# A nanobody against an anti-sigma factor antagonist

An aspartate juts from one loop of this site, a negative charge beside a proline-alanine turn and a pair of glycines with exposed backbone. The target is an anti-sigma factor antagonist from Actinomycetes, and the binder is a nanobody. All structures and binding effects here are computed predictions, not measurements.

Target sequence: MADDFSTDVAQDGDATVIHVRGEIDLATCERLRDAIEPHLGPAQTIVLDLSGVAFMDSSCMDLLVQARGRLTSDGGSLVLRNPSNSARLVLAASQAEDLIEADSEVHRPDSN

Starting nanobody: EVQLVESGGGLVQAGGSLRLSCVASGITISGRTLAWYRQPPGNERDWVATIDRYGTKYADSVKGRFTVSRDNAKNTLYLQMNSLEPEDTATYYCWDNRSKIWGQGTLVTVSS

The two are predicted to dock like this:
């Protein structure tokens, strides 16, 4: 078991940031799901910060896609922040690169 | 104490327009994630539109017809509804993501 897998939760404005550490693989998928599940809800933005993730394979891709689907159908979003280069390759191979937070924000601020 | 008060609902003919207002007190709406939901008679709540500090999002069923906006000076969230159809009939609620508070709702009835 990857005993170093851990998560903690912070707020960044209205977004819930879940900092993930350790490995994301078949052995840890359920722990990742349990970390995400309490934060699903109306118009919720969840950011998974992967800067502490040493290894990621494709085992949990269905979990991530399903969580995003639930959030977007209820007006929110799920994004991945700071994936390693190897994690980016796994996401690309799984056709899930669109989960990755954009490097620059291309949007207009709210205005009157 | 946070309060959200919707208004502007009523009876309108198909093809018509209405603008809903949600006046907030106890919070400053600038930069916050706010959303409109609707509950058709006898059905579950459906997401309609979200505005956050980056922009706006819409459910597919209302894209191109509805516009969410805010007036920071009046602390008011708006939903402009154009080209109304009978299936838009519902009680419309505003939602504040940070406080987890719903408004009381305003009824919109679209007659054929």
């Amino acid at each position: 078991m990857a005993d170093d897998f851990s998560t903690d939760v912070a707020q960044d404005g209205d977004a819930t940031v879940i900092h993930v550490r350790g490995e994301i693989d078949l052995a840890t998928c359920e722990r990742l799901r349990d970390a995400i599940e309490p934060h699903l809800g109306p118009a919720q933005t969840i950011v998974l910060d992967l800067s502490g993730v040493a290894f990621m394979d494709s085992s949990c891709m269905d979990l991530l896609v399903q969580a995003r689907g639930r959030l977007t159908s209820d007006g929110g979003s799920l994004v991945l922040r700071n994936p390693s280069n190897s994690a980016r390759l796994v996401l690309a191979a799984s056709q899930a690169e669109d989960l990755i937070e954009a490097d620059s924000e291309v949007h207009r601020p709210d205005s009157n | 104490e946070v309060q959200l008060v919707e208004s502007g609902g009523g009876l309108v003919q198909a093809g018509g327009s209405l603008r809903l207002s949600c006046v907030a007190s106890g919070i400053t709406i600038s930069g916050r994630t706010l959303a409109w939901y609707r509950q058709p008679p006898g059905n579950e709540r459906d997401w309609v539109a979200t505005i956050d500090r980056y922009g706006t999002k819409y459910a597919d069923s209302v894209k191109g017809r509805f516009t969410v906006s805010r007036d920071n000076a009046k602390n008011t969230l708006y939903l402009q509804m154009n080209s109304l159809e009978p299936e838009d009939t519902a009680t419309y609620y505003c939602w504040d993501n940070r406080s987890k508070i719903w408004g009381q709702g305003t009824l919109v009835t679209v007659s054929s």

Numbering runs sequentially along each chain, with no antibody scheme. Every swap is made in the binder and judged against the reference, the best design so far.

At the start, the binder's T33 and R98 meet that aspartate, the target's D14. Binder residues Y37, W95 and W102 gather around the target's P42, while W47 rests against its D74 and G75.

## Round 1

The swaps are Y to F at position 54 (CDR2) and R to Q at position 98 (CDR3). Y54 leans on the target's H107, and R98 forms a salt bridge with its D14.

According to the prediction, the pair makes the binder far worse at holding the target. No reliable binding arrangement emerges. Losing the charge opposite D14 is a plausible cause, though neither swap is tested alone.

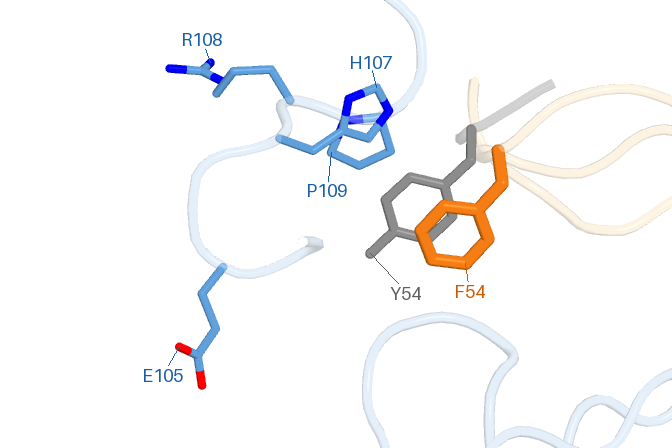
Y to F at position 54 near target H107, R108 and P109, with the old side chain gray, the new one orange and target residues blue. Here and below, any dashes link polar atoms that lie close in one sampled model; a bond that most other predictions lack is treated as absent in the text.

## Round 2

This round combines R to P at position 53, Y to S at position 54 and N to S at position 97. R53 grazes the target's R108 to D110, Y54 touches its H107, and N97 hydrogen-bonds to the backbone of its P42 and A43.

Introducing these swaps increases predicted affinity, and all carry forward. P53 and S54 make no lasting contact, while S97 sits against the target's A43 and forms a backbone hydrogen bond to Q44. A smaller residue may let CDR3 settle closer, but the credit cannot be divided.

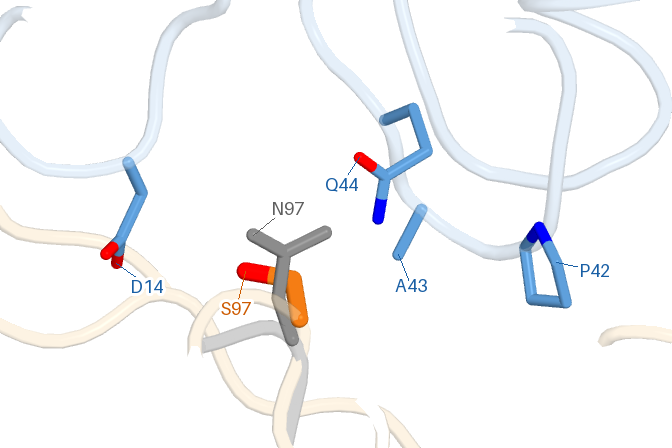
N to S at position 97, with target D14, P42, A43 and Q44.

## Round 3

Next comes S to A at position 97, where serine touches the target's A43 and bonds through its backbone to Q44.

Relative to the reference, modelled binding improves, and A97 is kept. Both contacts remain. The serine hydroxyl had no evident target partner, so removing it probably avoids the cost of burying a polar group.

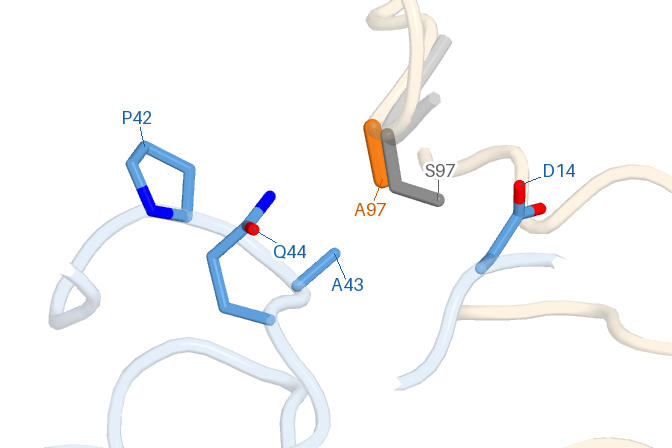
S to A at position 97, with target D14, P42, A43 and Q44.

## Round 4

The swap is K to P at position 57 in CDR2. K57 hydrogen-bonds to the backbone of the target's G75 and G76.

The binder is predicted to hold the target far less well. P57 finds no steady contact, the binder shifts, and its Y37 no longer rests on the target's P42. Proline cannot donate hydrogen bonds and also constrains the backbone, and either could matter.

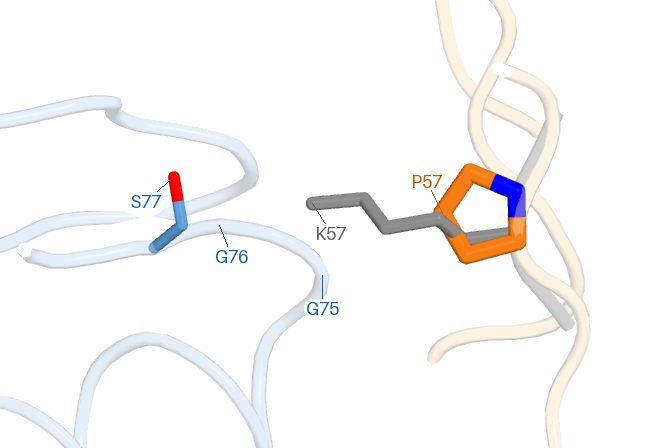
K to P at position 57, with target G75, G76 and S77.

## Round 5

Here T to R at position 50 joins R to K at position 98. T50 hydrogen-bonds to the target's G75 backbone, and R98 lies against D14 in a salt bridge.

Introducing the pair lowers expected affinity. R50 keeps the G75 bond and adds one to the target's T45, but the binder's K57 loses its glycine bonds and K98 only brushes D14. R50 may crowd K57, and lysine may lack arginine's reach.

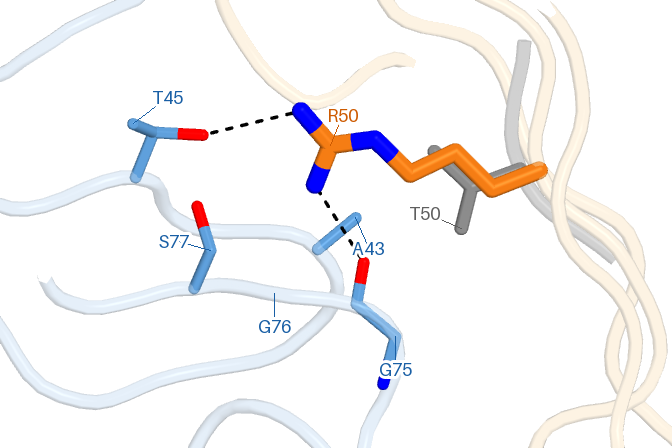
T to R at position 50, with target A43, T45, G75, G76 and S77.

## Round 6

The swaps are R to N at position 32, A to M at position 35 and K to R at position 57. R32 skims the target's D14, A35 skims its A43, and K57 bonds to its glycine pair.

Against the reference, computed binding deteriorates sharply, and the model cannot place the binder with confidence. Lost charge at 32 or added bulk at 35 or 57 could be responsible.

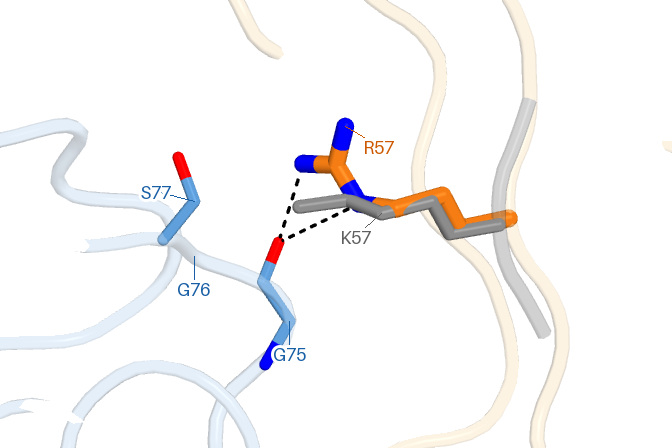
K to R at position 57, with target G75, G76 and S77.

## Round 7

This round pairs T to V at position 33 with K to R at position 100. T33 nestles against the target's D14, hydrogen-bonding through both side chain and backbone, while K100 lightly touches its Q44.

The prediction has the binder holding the target far worse, with no dependable pose. Valine has threonine's shape but no hydroxyl to offer D14, which makes it the likelier culprit, although R100 cannot be excluded.

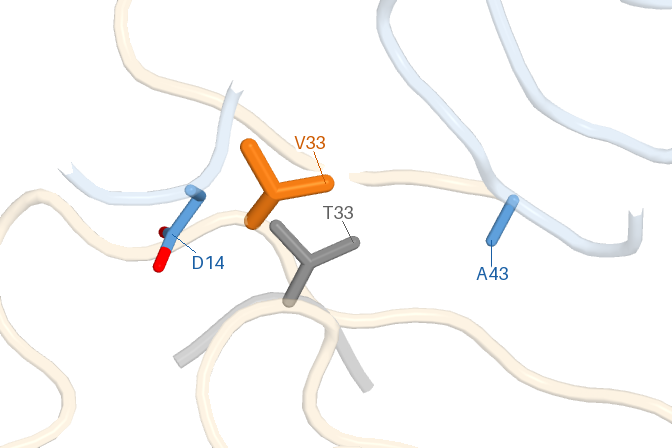
T to V at position 33, with target D14 and A43.

## Round 8

Now come R to S at position 32 and R to Y at position 98. Both arginines face the target's D14, R32 loosely and R98 in a salt bridge.

Predicted affinity falls steeply, and no convincing complex forms. Stripping positive charge from around the aspartate is the likely reason.

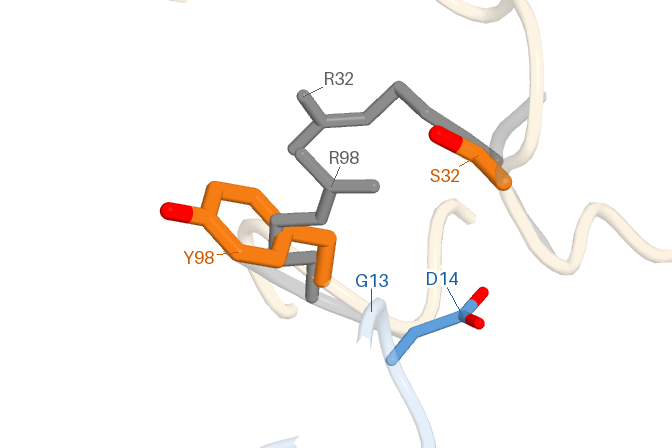
R to Y at position 98 and R to S at position 32, with target G13 and D14.

## Round 9

The swaps are G to D at position 31 and P to R at position 53, the latter restoring the starting residue. G31 is in faint contact with the target's D14, and P53 has no regular partner.

Relative to the reference, modelled binding improves, and both swaps carry forward. D31 still only grazes D14, and R53 brushes the target's D12. Attraction between R53 and D12 may help, but such light contacts do not explain the gain or assign it to either swap.

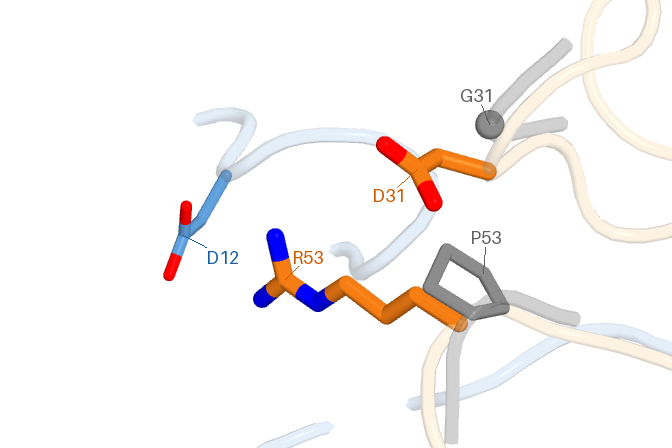
G to D at position 31 and P to R at position 53, with target D12.

## Round 10

Here R to K at position 32 accompanies K to N at position 57. R32 skims the target's D14, and K57 now bonds only to its G76 backbone.

According to the prediction, the binder becomes far worse at holding the target, and its placement is uncertain. Asparagine may be too short to reach G76, though K32 could also contribute.

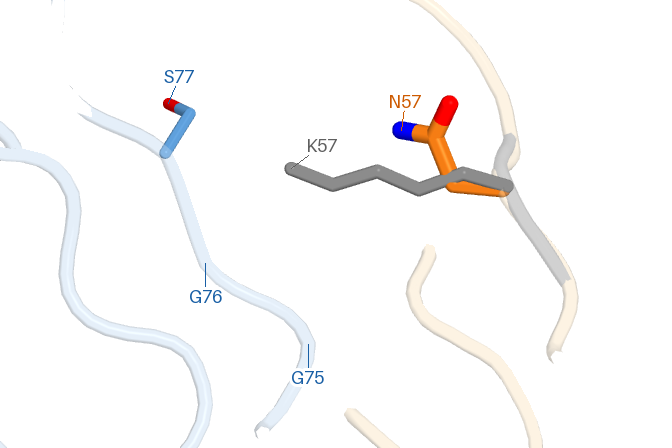
K to N at position 57, laid onto the earlier design's pose, with target G75, G76 and S77.

## Round 11

The swap is K to Q at position 57, where lysine bonds to the target's G76 backbone.

Introducing it decreases computed affinity. Q57 makes no sustained contact. Glutamine can donate hydrogen bonds, but lysine's longer, charged side chain probably suits this backbone better.

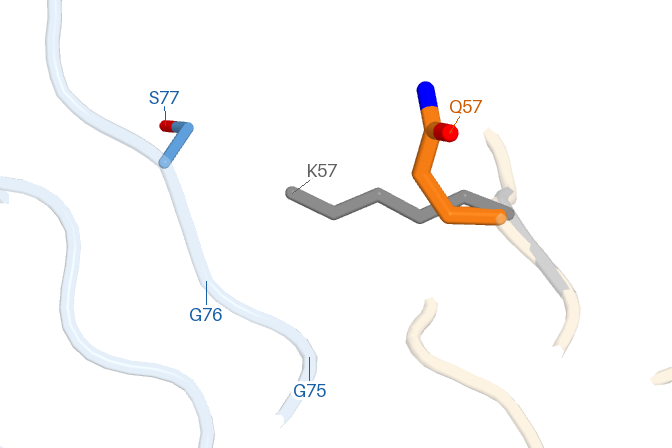
K to Q at position 57, with target G75, G76 and S77.

## Round 12

Next is R to M at position 32 in CDR1, where arginine only skims the target's D14.

Against the reference, predicted binding deteriorates. M32 touches D14 just as lightly, so contacts do not explain the loss. Arginine may attract the aspartate from a distance, which neutral methionine cannot do.

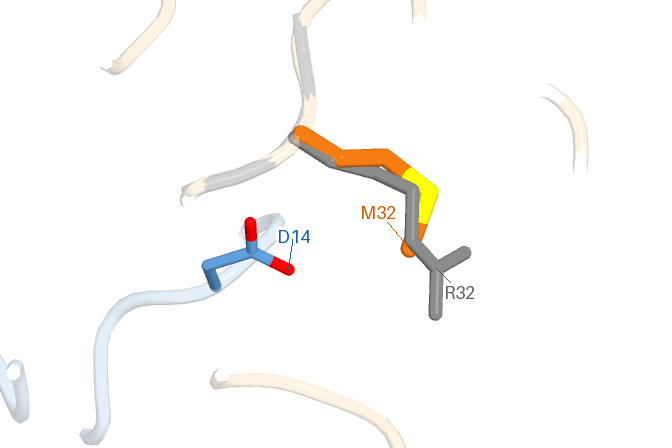
R to M at position 32, with target D14.

## Round 13

The swaps are T to Y at position 50, R to Y at position 53 and A to Y at position 97. T50 bonds to the target's G75, R53 brushes its D12, and A97 meets its A43 and Q44.

The binder is expected to hold the target far worse, and no trustworthy pose appears. Rings at 50 and 97 may simply not fit, but no swap is isolated.

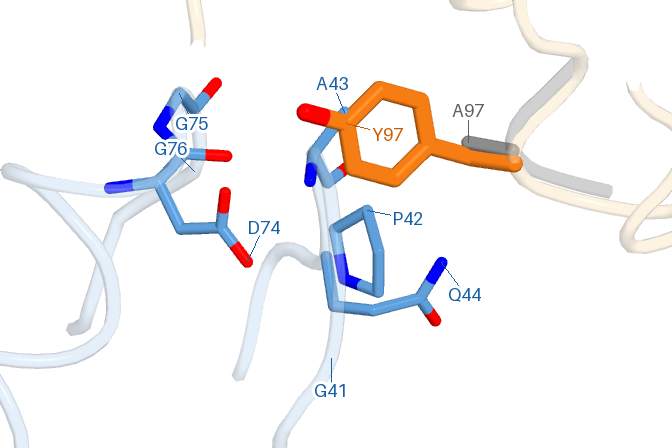
A to Y at position 97, laid onto the earlier design's pose, with target G41 to Q44 and D74 to G76.

## Round 14

This round tries R to Y at position 32, again replacing the arginine that grazes the target's D14.

Introducing tyrosine lowers predicted affinity. Y32 keeps only the same faint contact. As with methionine, the missing positive charge is a reasonable explanation.

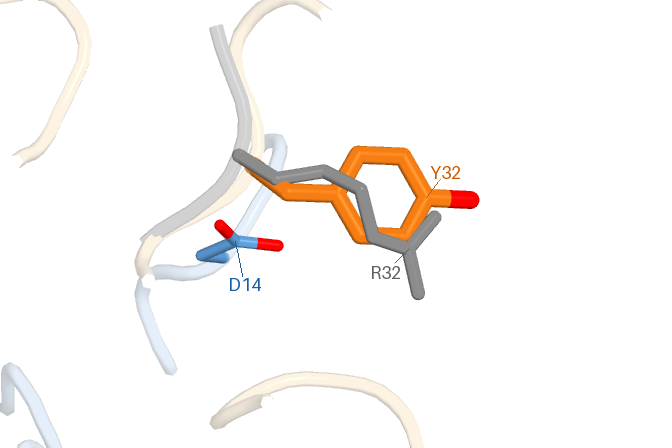
R to Y at position 32, with target D14.

## Round 15

The swap is T to M at position 50, where threonine hydrogen-bonds to the target's G75 backbone.

Relative to the reference, modelled binding deteriorates greatly. M50 just grazes G75, and the hydrogen bond is gone. The target's backbone probably needs a polar partner here.

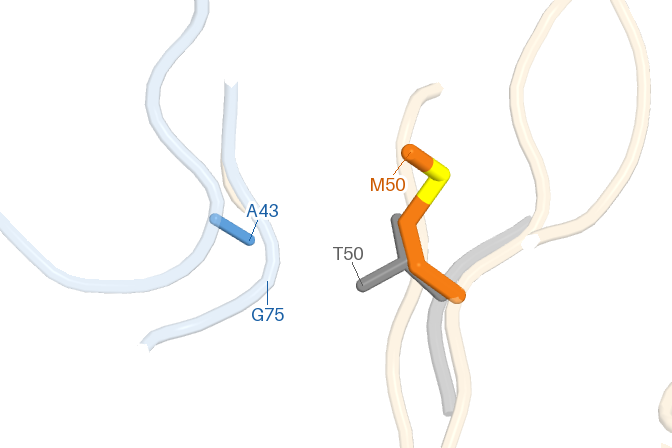
T to M at position 50, with target A43 and G75.

## Round 16

Next comes A to V at position 97. Alanine rests on the target's A43 and bonds through its backbone to Q44.

According to the prediction, the binder holds the target about as well as before, so A97 stays. V97 keeps the A43 contact but loses the Q44 bond. Extra nonpolar surface may offset that loss.

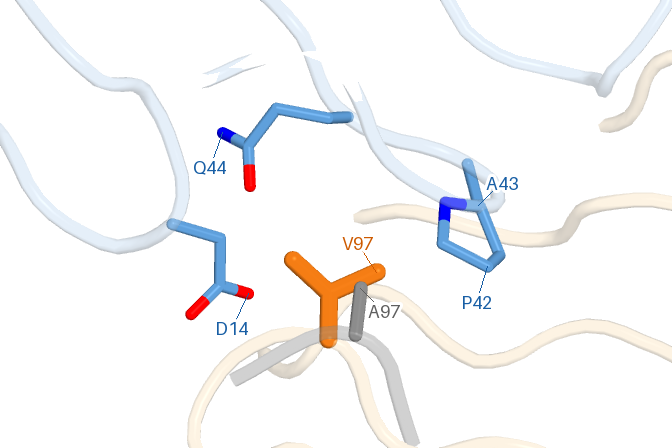
A to V at position 97, with target D14, P42, A43 and Q44.

## Round 17

The swap is T to I at position 50, replacing the threonine that bonds to the target's G75.

Introducing it greatly decreases computed affinity. I50 presses against G75 without a hydrogen bond, and the binder's K57 loses its bond to G76. Isoleucine is branched like threonine, which suggests that branching and packing cannot replace the hydroxyl.

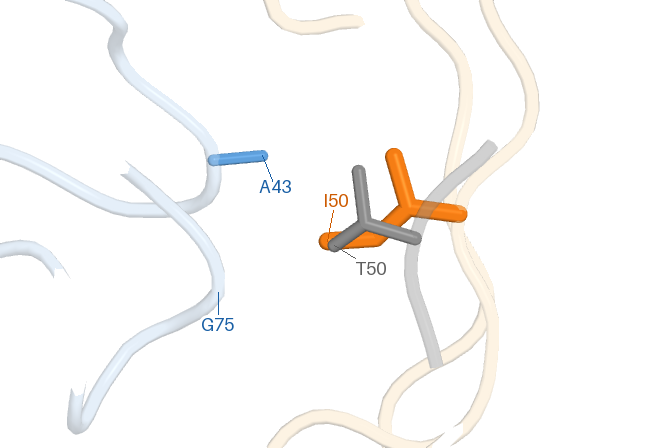
T to I at position 50, with target A43 and G75.

## What this target wants

The best design comes from round 9 and is predicted to bind far better than the start, with a confidently modelled interface. Its net changes are G to D at position 31, Y to S at position 54 and N to A at position 97.

Final nanobody: EVQLVESGGGLVQAGGSLRLSCVASGITISDRTLAWYRQPPGNERDWVATIDRSGTKYADSVKGRFTVSRDNAKNTLYLQMNSLEPEDTATYYCWDARSKIWGQGTLVTVSS

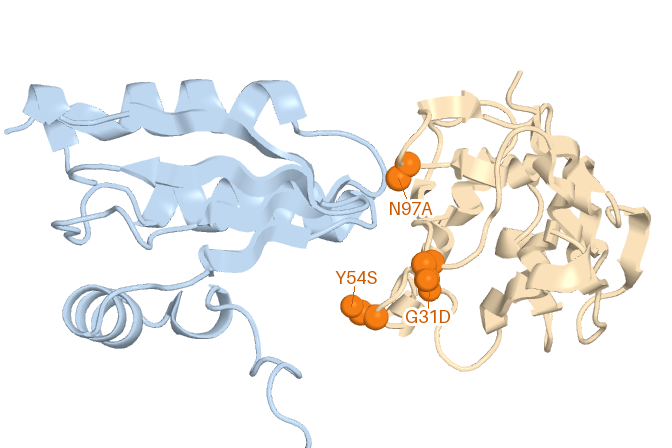
The whole final complex, target pale blue and binder pale orange, with side chains that differ from the start as orange spheres.

Around the target's D14, the predictions favor a hydroxyl at binder position 33 and arginines at 98 and 32. The evidence for T33 and R98 comes from combined swaps, whereas single swaps support R32 despite its light contact.

At the target's G75 and G76, they favor hydrogen-bond donors of suitable reach: threonine at binder position 50 and lysine at 57. Against its A43, binder position 97 does best with a small nonpolar residue, alanine or valine. The binder's aromatic Y37, W47, W95 and W102 cover the target's P42, D74 and G75 in both the starting and final designs, though none is varied.

The predictions argue against nonpolar residues at 50, proline or glutamine at 57, and loss of positive charge near D14. Large rings at 50 and 97 also look risky, although they are tried only together.